# Designing a minibinder for a phage tail assembly protein

A phenylalanine stands out among the many charged side chains at this mostly helical site on a phage tail assembly protein from Enterobacterales. Its partner here is a 93-residue minibinder. All structures and outcomes are computed rather than measured, with each effect judged by comparing how the predicted interfaces score.

Target sequence: MMTETMKASGTLALGVEYNGEMHRDYVLRLPTVGDEIDASDADVPDSGFGVALMAACLEKLGTIPKENLTYDLLRGLLSEDYEQLRVARDELKKKLKPESGAGGTSDTPASGSGDTATATKTSGR

Starting binder: SSDERFKRKVKRELREVLEEAKKAGAPQEVIDFIKTLIEIVEENGYVGFLYIRGRRVMREHGLWEIWKSFLRRLRRILREEGFFDYFDDDDDQ

Co-folded model of the target and the binder:
């Protein structure tokens, strides 16, 4: 079961052919540090880095085995389908870093910080 | 949005790197590489490629001092905009 906060899923307009079938249903996640390292070390053109990184982000595309979700496979996507994947990943990234959220919530309660337990014990009613 | 502001700041710094690289006589492949970096930032906002492949390419072409200066400015932008600094342990003395 996919969650909307950590994974994005959808259906491509055309998809890609693999073993005689069109594969359109994707699941993707945000790249990890390892994904960025691997894509940066891949033997692909500089202009292909984005496609290599997207291949690493894909957890599912139809029933294609994960080991075959590669730069070469994704080069076969229509530009519209690739753009759909990029938009979906960007939307997922926005959930990770909301407009003002820079490292967790600021739920440190200013009104509750530190004094409440002491006041309860010492104030006596 | 802060993401759009972040992208604008990083792209501006990369355009300065592009100008500096041209003045240093960088070959066209480095010029094209820097343009590709600007596109990557515009589309996705990922900076890991800057730390990893950017360091390698700029070092290979003798442009390491330019790149170190850019990485320091990038790190400041990341802090100002509240993004994660996963790659701030780069060798950027």
């Amino acid at each position: 079961m996919m969650t909307e906060t950590m994974k994005a899923s959808g259906t491509l307009a055309l998809g890609v052919e693999y073993n005689g079938e069109m594969h359109r249903d994707y699941v993707l996640r945000l790249p990890t540090v390892g994904d960025e390292i691997d894509a940066s070390d891949a033997d692909v053109p500089d202009s292909g880095f984005g496609v290599a990184l997207m291949a690493a982000c894909l957890e599912k595309l139809g029933t294609i085995p994960k080991e075959n979700l590669t730069y070469d496979l994704l080069r076969g996507l229509l530009s519209e389908d690739y753009e759909q994947l990029r938009v979906a990943r960007d939307e997922l990234k926005k959930k990770l870093k909301p407009e003002s959220g820079a490292g967790g919530t600021s739920d440190t309660p200013a009104s509750g910080s530190g004094d409440t337990a002491t006041a309860t014990k010492t104030s006596g009613r | 949005s802060s993401d759009e502001r972040f992208k604008r700041k990083v792209k501006r710094e990369l355009r300065e790197v592009l100008e500096e690289a041209k003045k240093a006589g960088a070959p066209q492949e480095v010029i094209d590489f820097i343009k590709t970096l600007i596109e990557i930032v515009e589309e996705n906002g990922y900076v890991g490629f800057l730390y990893i492949r950017g360091r390698r390419v700029m070092r290979e072409h003798g442009l390491w001092e330019i790149w170190k200066s850019f990485l320091r400015r990038l790190r400041r932008i990341l802090r100002e905009e509240g993004f994660f600094d996963y790659f701030d342990d780069d060798d950027d003395q």

That phenylalanine is target F49. It meets I40 of binder helix 2 and the binder's own F49 in helix 3. Further along helix 3, I52 rests on target I37 and S40, while R53 and R56 form salt bridges with target D46 and D41. Each step mutates the reference, meaning the best design so far, and is compared with it.

1. D3W, in binder helix 1, ranks lower than the starting design. The aspartate sits near target D90, a like charge. Tryptophan removes that repulsion, but the variant cannot be placed reliably on the target, so charge relief alone seems insufficient.

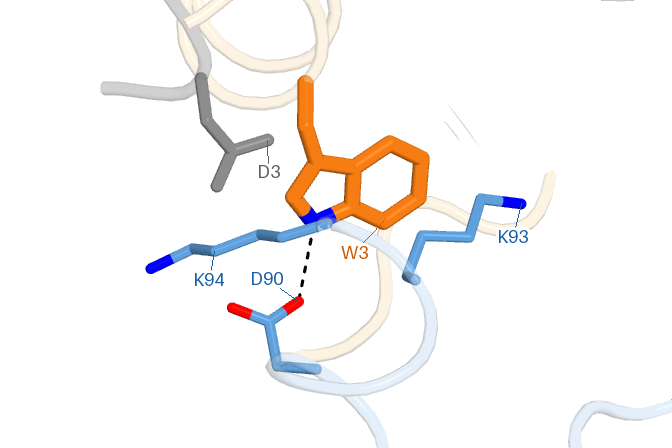
Binder mutation D3W near target D90, K93 and K94, with the old side chain gray, the new one orange and target residues blue. In every panel, a dashed line is a polar contact in that particular model; the text follows the consensus of the predictions, so the two can differ.

2. E43W+F87S is predicted to be deleterious. E43 in binder helix 2 only grazes target R86, whereas loop residue F87 lies against target V33 and E36. The new arrangement is uncertain. Losing the phenyl ring is a plausible cost, but either mutation could be responsible.

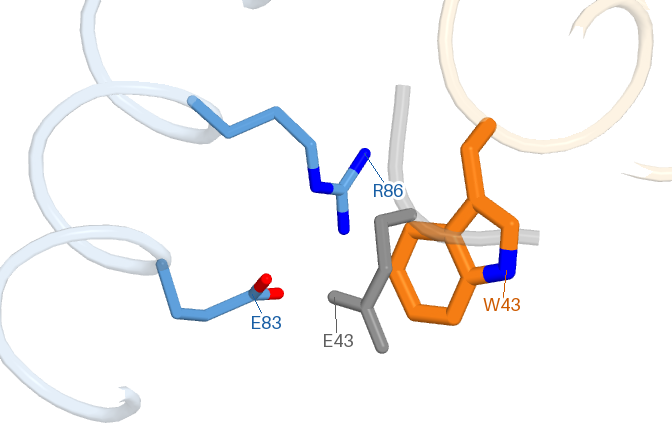
E43W beside target E83 and R86.

3. With F33H, the modelled interaction gets weaker. This helix 2 phenylalanine leans on target D46. The smaller, more polar histidine may cover that surface less well, though its placement is unresolved.

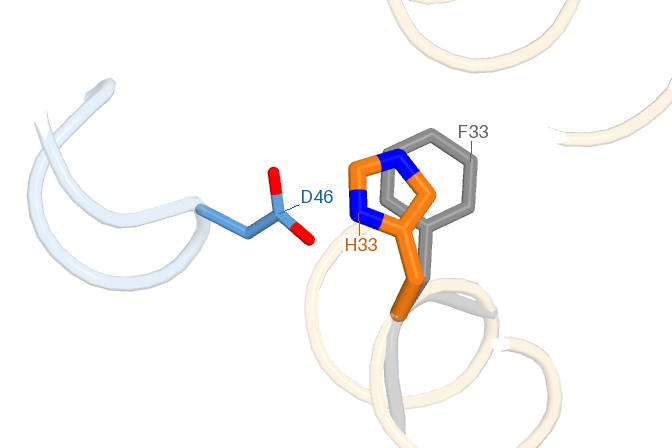
F33H, overlaid on the reference pose, with target D46.

4. G48Y is predicted to diminish binding. The backbone of this helix 3 glycine hydrogen-bonds to target E36. So close an approach probably leaves no room for a ring, and no dependable binding mode emerges.

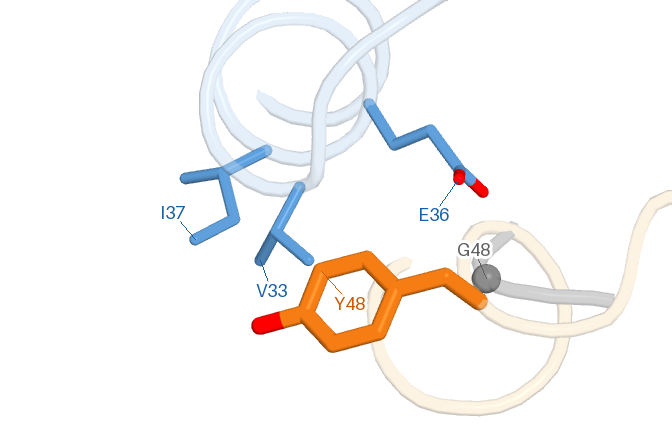
G48Y, overlaid on the reference pose, with target V33, E36 and I37.

5. V47A is inferior by the score. This helix 3 valine only brushes target E36, and the alanine variant has no clear placement, so the contacts do not explain the loss.

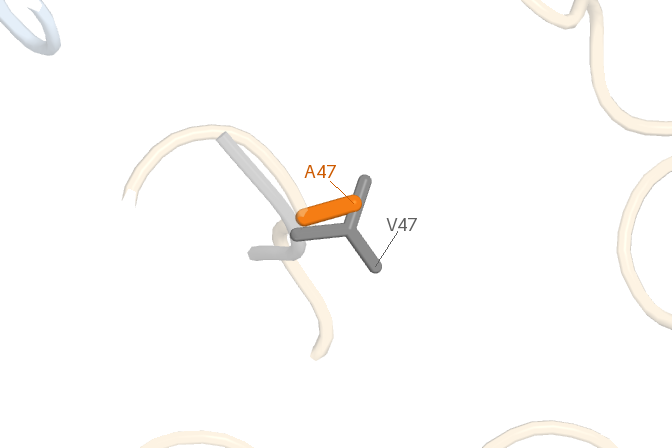
V47A, overlaid on the reference pose, with no target residue near enough to draw.

6. F87V ranks lower. Valine keeps this binder loop position hydrophobic, yet the fit against target V33 and E36 becomes uncertain. Together with step 2, this suggests that the ring's reach matters.

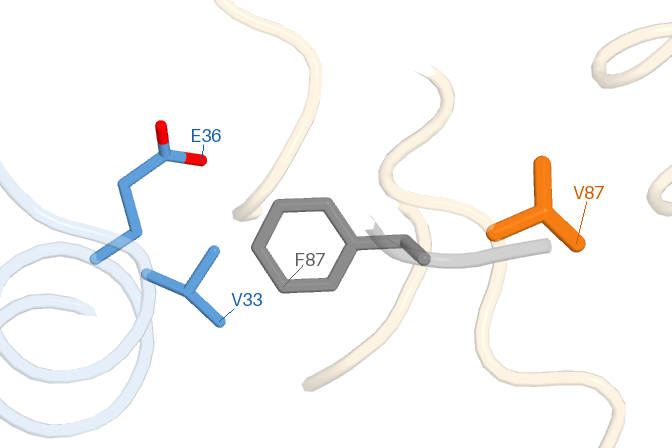
F87V beside target V33 and E36.

7. E43K is predicted to be deleterious. It reverses a binder charge at the fringe of target R86. Repulsion is conceivable, but the model gives no trustworthy geometry to confirm it.

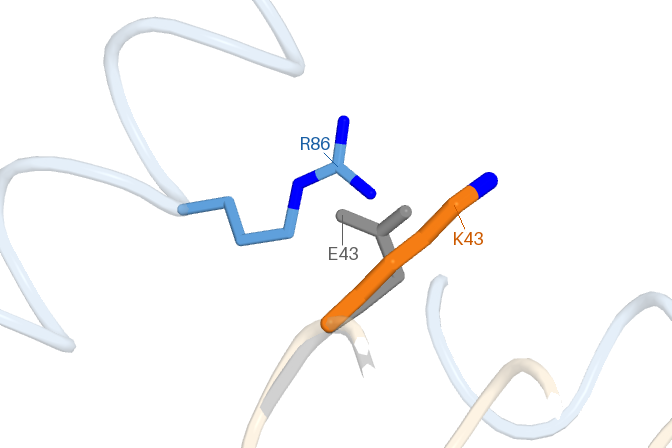
E43K, overlaid on the reference pose, with target R86.

8. F33W weakens the modelled interaction. The binder's packing against target D46 gives way to an ill-defined complex. Since histidine also ranks lower, phenylalanine's particular size and nonpolar ring may suit this spot.

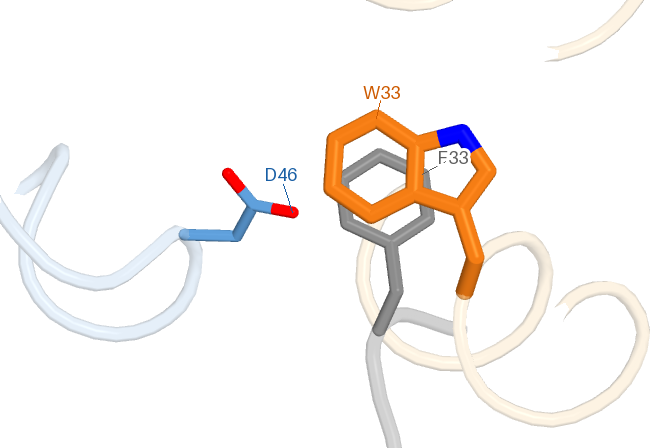
F33W beside target D46.

9. F84K+Y86F is inferior by the score. In this binder loop, F84 has no lasting target contact, while Y86 touches target V33. The pair adds a charge and removes a hydroxyl, and their effects cannot be separated. The variant's position is also unsettled.

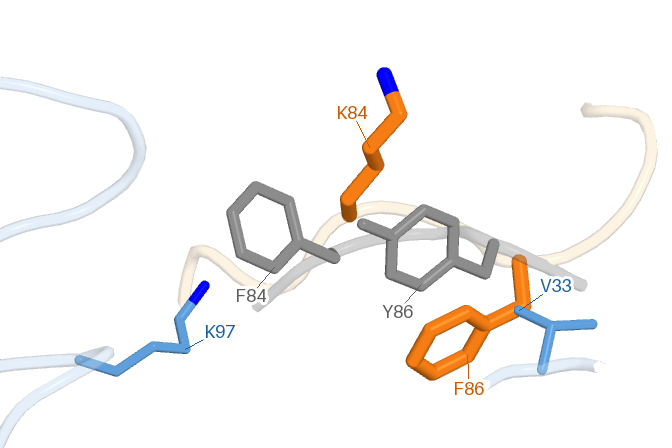
F84K+Y86F, overlaid on the reference pose, with target V33 and K97.

10. E43T+G45D is predicted to diminish binding. Binder E43 and loop residue G45 make only glancing contact with target R86 and K93, respectively. Replacing glycine might strain the loop, but with two mutations and no reliable structure the cause stays open.

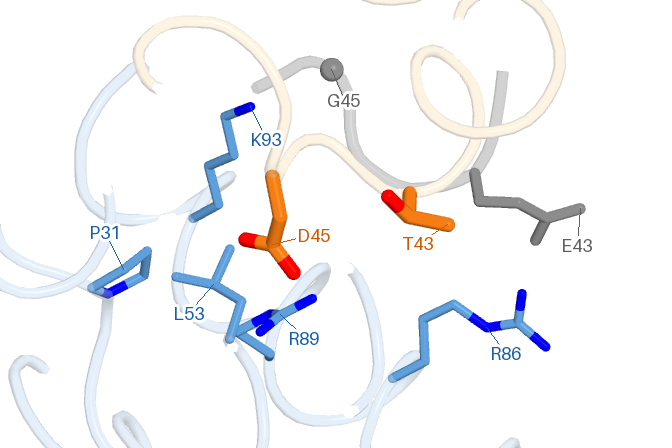
E43T+G45D, overlaid on the reference pose, with target P31, L53, R86, R89 and K93.

11. E43Y ranks lower, so the starting design is still the reference. The tyrosine's contacts are unresolved. Every replacement of binder E43 so far removes a negative charge near target R86, which hints that even this loose attraction is useful.

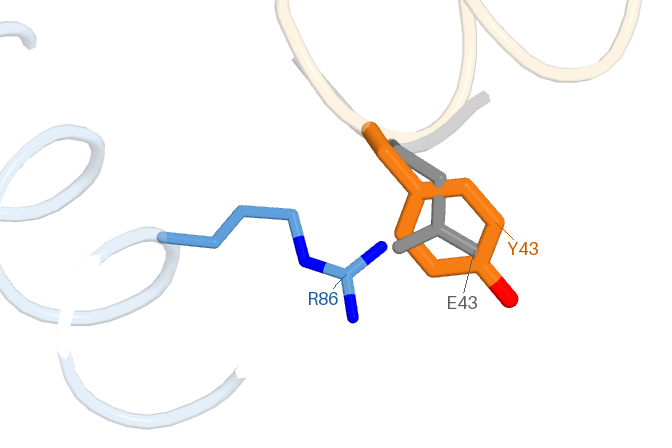
E43Y, overlaid on the reference pose, with target R86.

12. D3W+N44T is predicted to boost binding greatly and becomes the reference. Where D3 faced a like charge, W3 hydrogen-bonds to target D90 and lies against D90 and K93. In helix 2, N44 only skimmed target R86, R89 and K93, whereas T44, with its methyl group, meets target F49. The binder shifts: K7 gains a salt bridge to target D90, E43 a hydrogen bond to target Y82 and F83 a contact with target K93, while F33 leaves target D46. Since D3W alone ranks lower, the gain comes from N44T or from the combination.

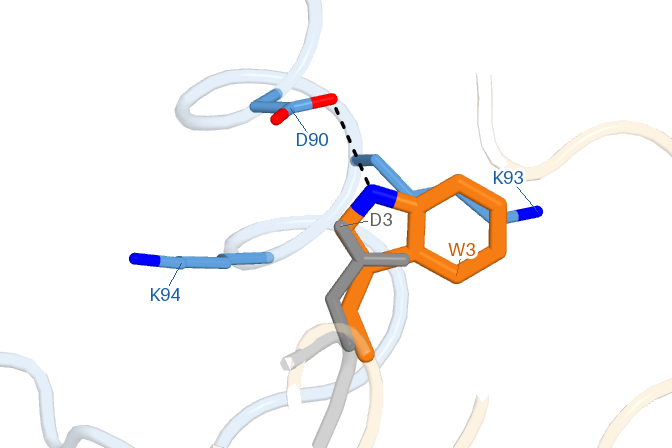
D3W with target D90, K93 and K94, the previous binder overlaid on the new pose.

13. I52Y+F83Y is far inferior by the score. Binder I52 fits against target I37 and S40, but Y52 keeps only I37. Y83 retains the loop's contacts with target K93 and K97, while binder F87 loses target V33 and I37. The bulkier residue at 52 may crowd that patch, although this step alone cannot assign the blame.

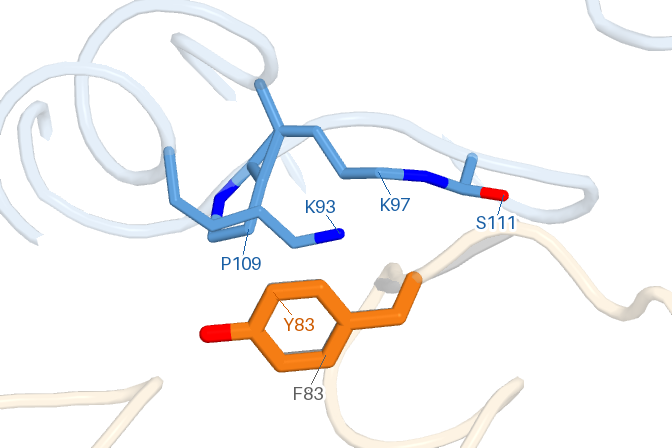
F83Y with target K93, K97, P109 and S111, the reference overlaid on the new pose.

14. With F49S, the modelled interaction gets much weaker. The binder's phenylalanine spans target S40, D46 and F49. Serine is probably too small to fill that space, and the variant finds no convincing position.

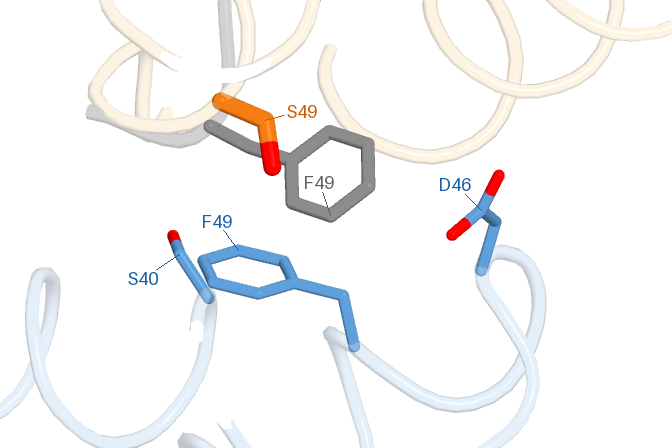
Binder F49S, overlaid on the reference pose, with target S40, D46 and F49.

15. F49Y ranks far lower. Tyrosine keeps the same packing partners and adds a hydrogen bond to target D46. However, the binder moves, R53 loses its salt bridge to that aspartate, and binder Y46 replaces F83 against target K93. The hydroxyl may compete with R53, so that a new hydrogen bond costs a more valuable pairing.

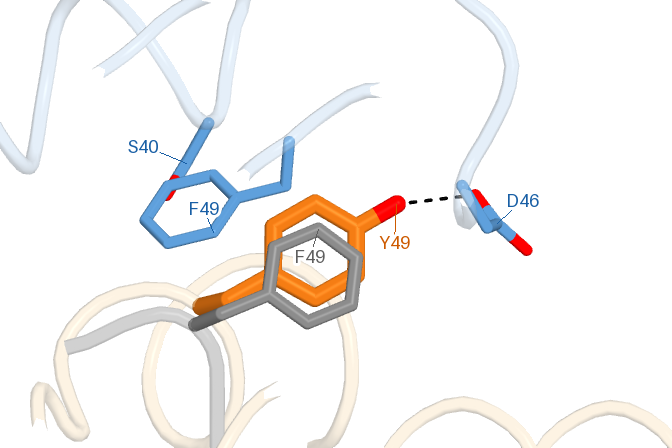
Binder F49Y among target S40, D46 and F49.

16. I52T is predicted to be strongly deleterious. Threonine hydrogen-bonds to target S40 but gives up the packing on target I37 and S40. The binder repositions, gaining contacts with target A42, D46 and K93 but losing both W3's packing and K7's salt bridge at target D90. A polar bond appears to be a poor trade for isoleucine's nonpolar fit.

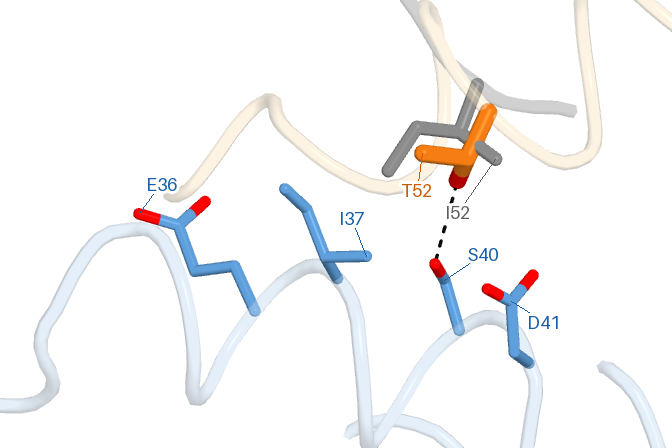
I52T among target E36, I37, S40 and D41.

17. E42Y+E43Y is predicted to diminish binding sharply. In helix 2, E42 scarcely reaches target R86, but E43 now sits against target G50 and Y82 and hydrogen-bonds to the latter. The variant cannot be placed with confidence. Losing that bond is a plausible cause, though E42Y may contribute.

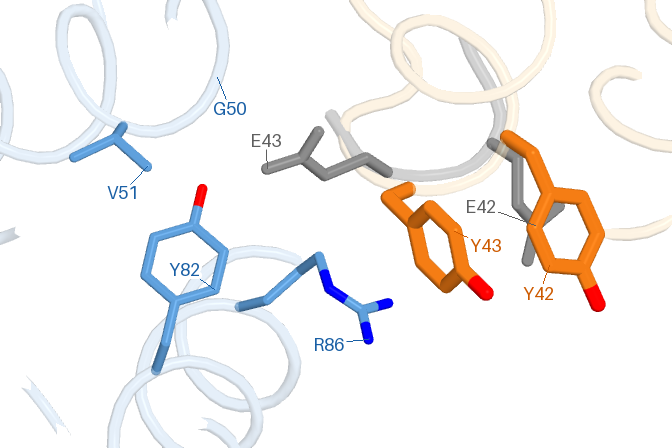
E42Y+E43Y near target G50, V51, Y82 and R86.

18. F83Y is superior by the score and is carried forward. As the pose adjusts, the loop's ring stays on target K93 and exchanges target K97 for T118. Tyrosine may suit these polar surroundings while still lying along a lysine's hydrocarbon stem. This result also points to I52Y as the liability in step 13.

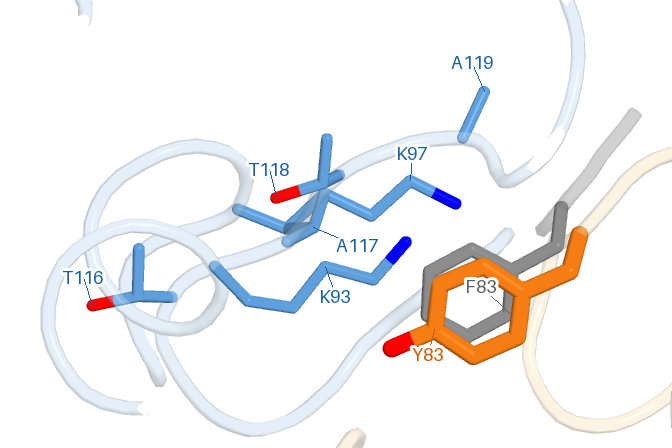
F83Y with target K93, K97 and T116 to A119.

19. D85S is predicted to be beneficial and joins the reference. The loop aspartate forms a salt bridge with target K121, whereas serine has no persistent partner and the binder shifts again. The contacts do not explain the gain, but they caution against assuming that every modelled salt bridge is worth keeping.

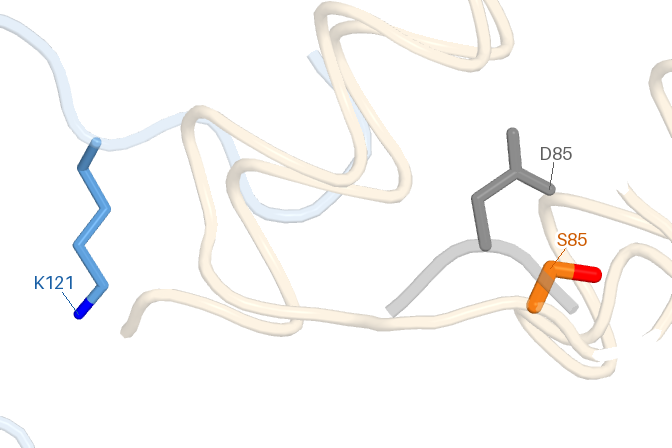
D85S beside target K121.

The best design overall is D3W+N44T+F83Y+D85S, which ranks far higher than the start and has a confidently predicted interface. In this complex, binder T44 rests on target L53, and Y83 lies against target K93 and K97.

Final binder: SSWERFKRKVKRELREVLEEAKKAGAPQEVIDFIKTLIEIVEETGYVGFLYIRGRRVMREHGLWEIWKSFLRRLRRILREEGYFSYFDDDDDQ

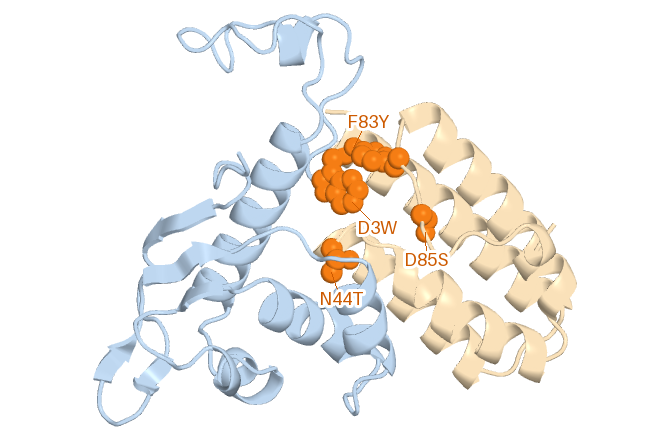
The final complex, with the target pale blue, the binder pale orange and side chains that differ from the start as orange spheres.

The predictions favor a closely fitted nonpolar center. Binder F49 and I40 cover target F49, I52 meets target I37 and S40, and F87 reaches target V33, E36 and I37. Glycine is preferred to tyrosine at binder position 48, where the backbone bonds to target E36.

Around that center, the best-ranked design pairs binder R53 with target D46, E43 with target Y82 and K7 with target D90. The predictions also favor tryptophan at binder position 3 when threonine occupies 44, tyrosine at 83 against the target's lysines, and serine at 85.

They disfavor serine or tyrosine at binder position 49, threonine or tyrosine at 52, smaller residues at 87, and the tested replacements of F33 and E43. At positions 49 and 52, an added hydrogen bond is not predicted to make up for the packing and salt bridges lost with it.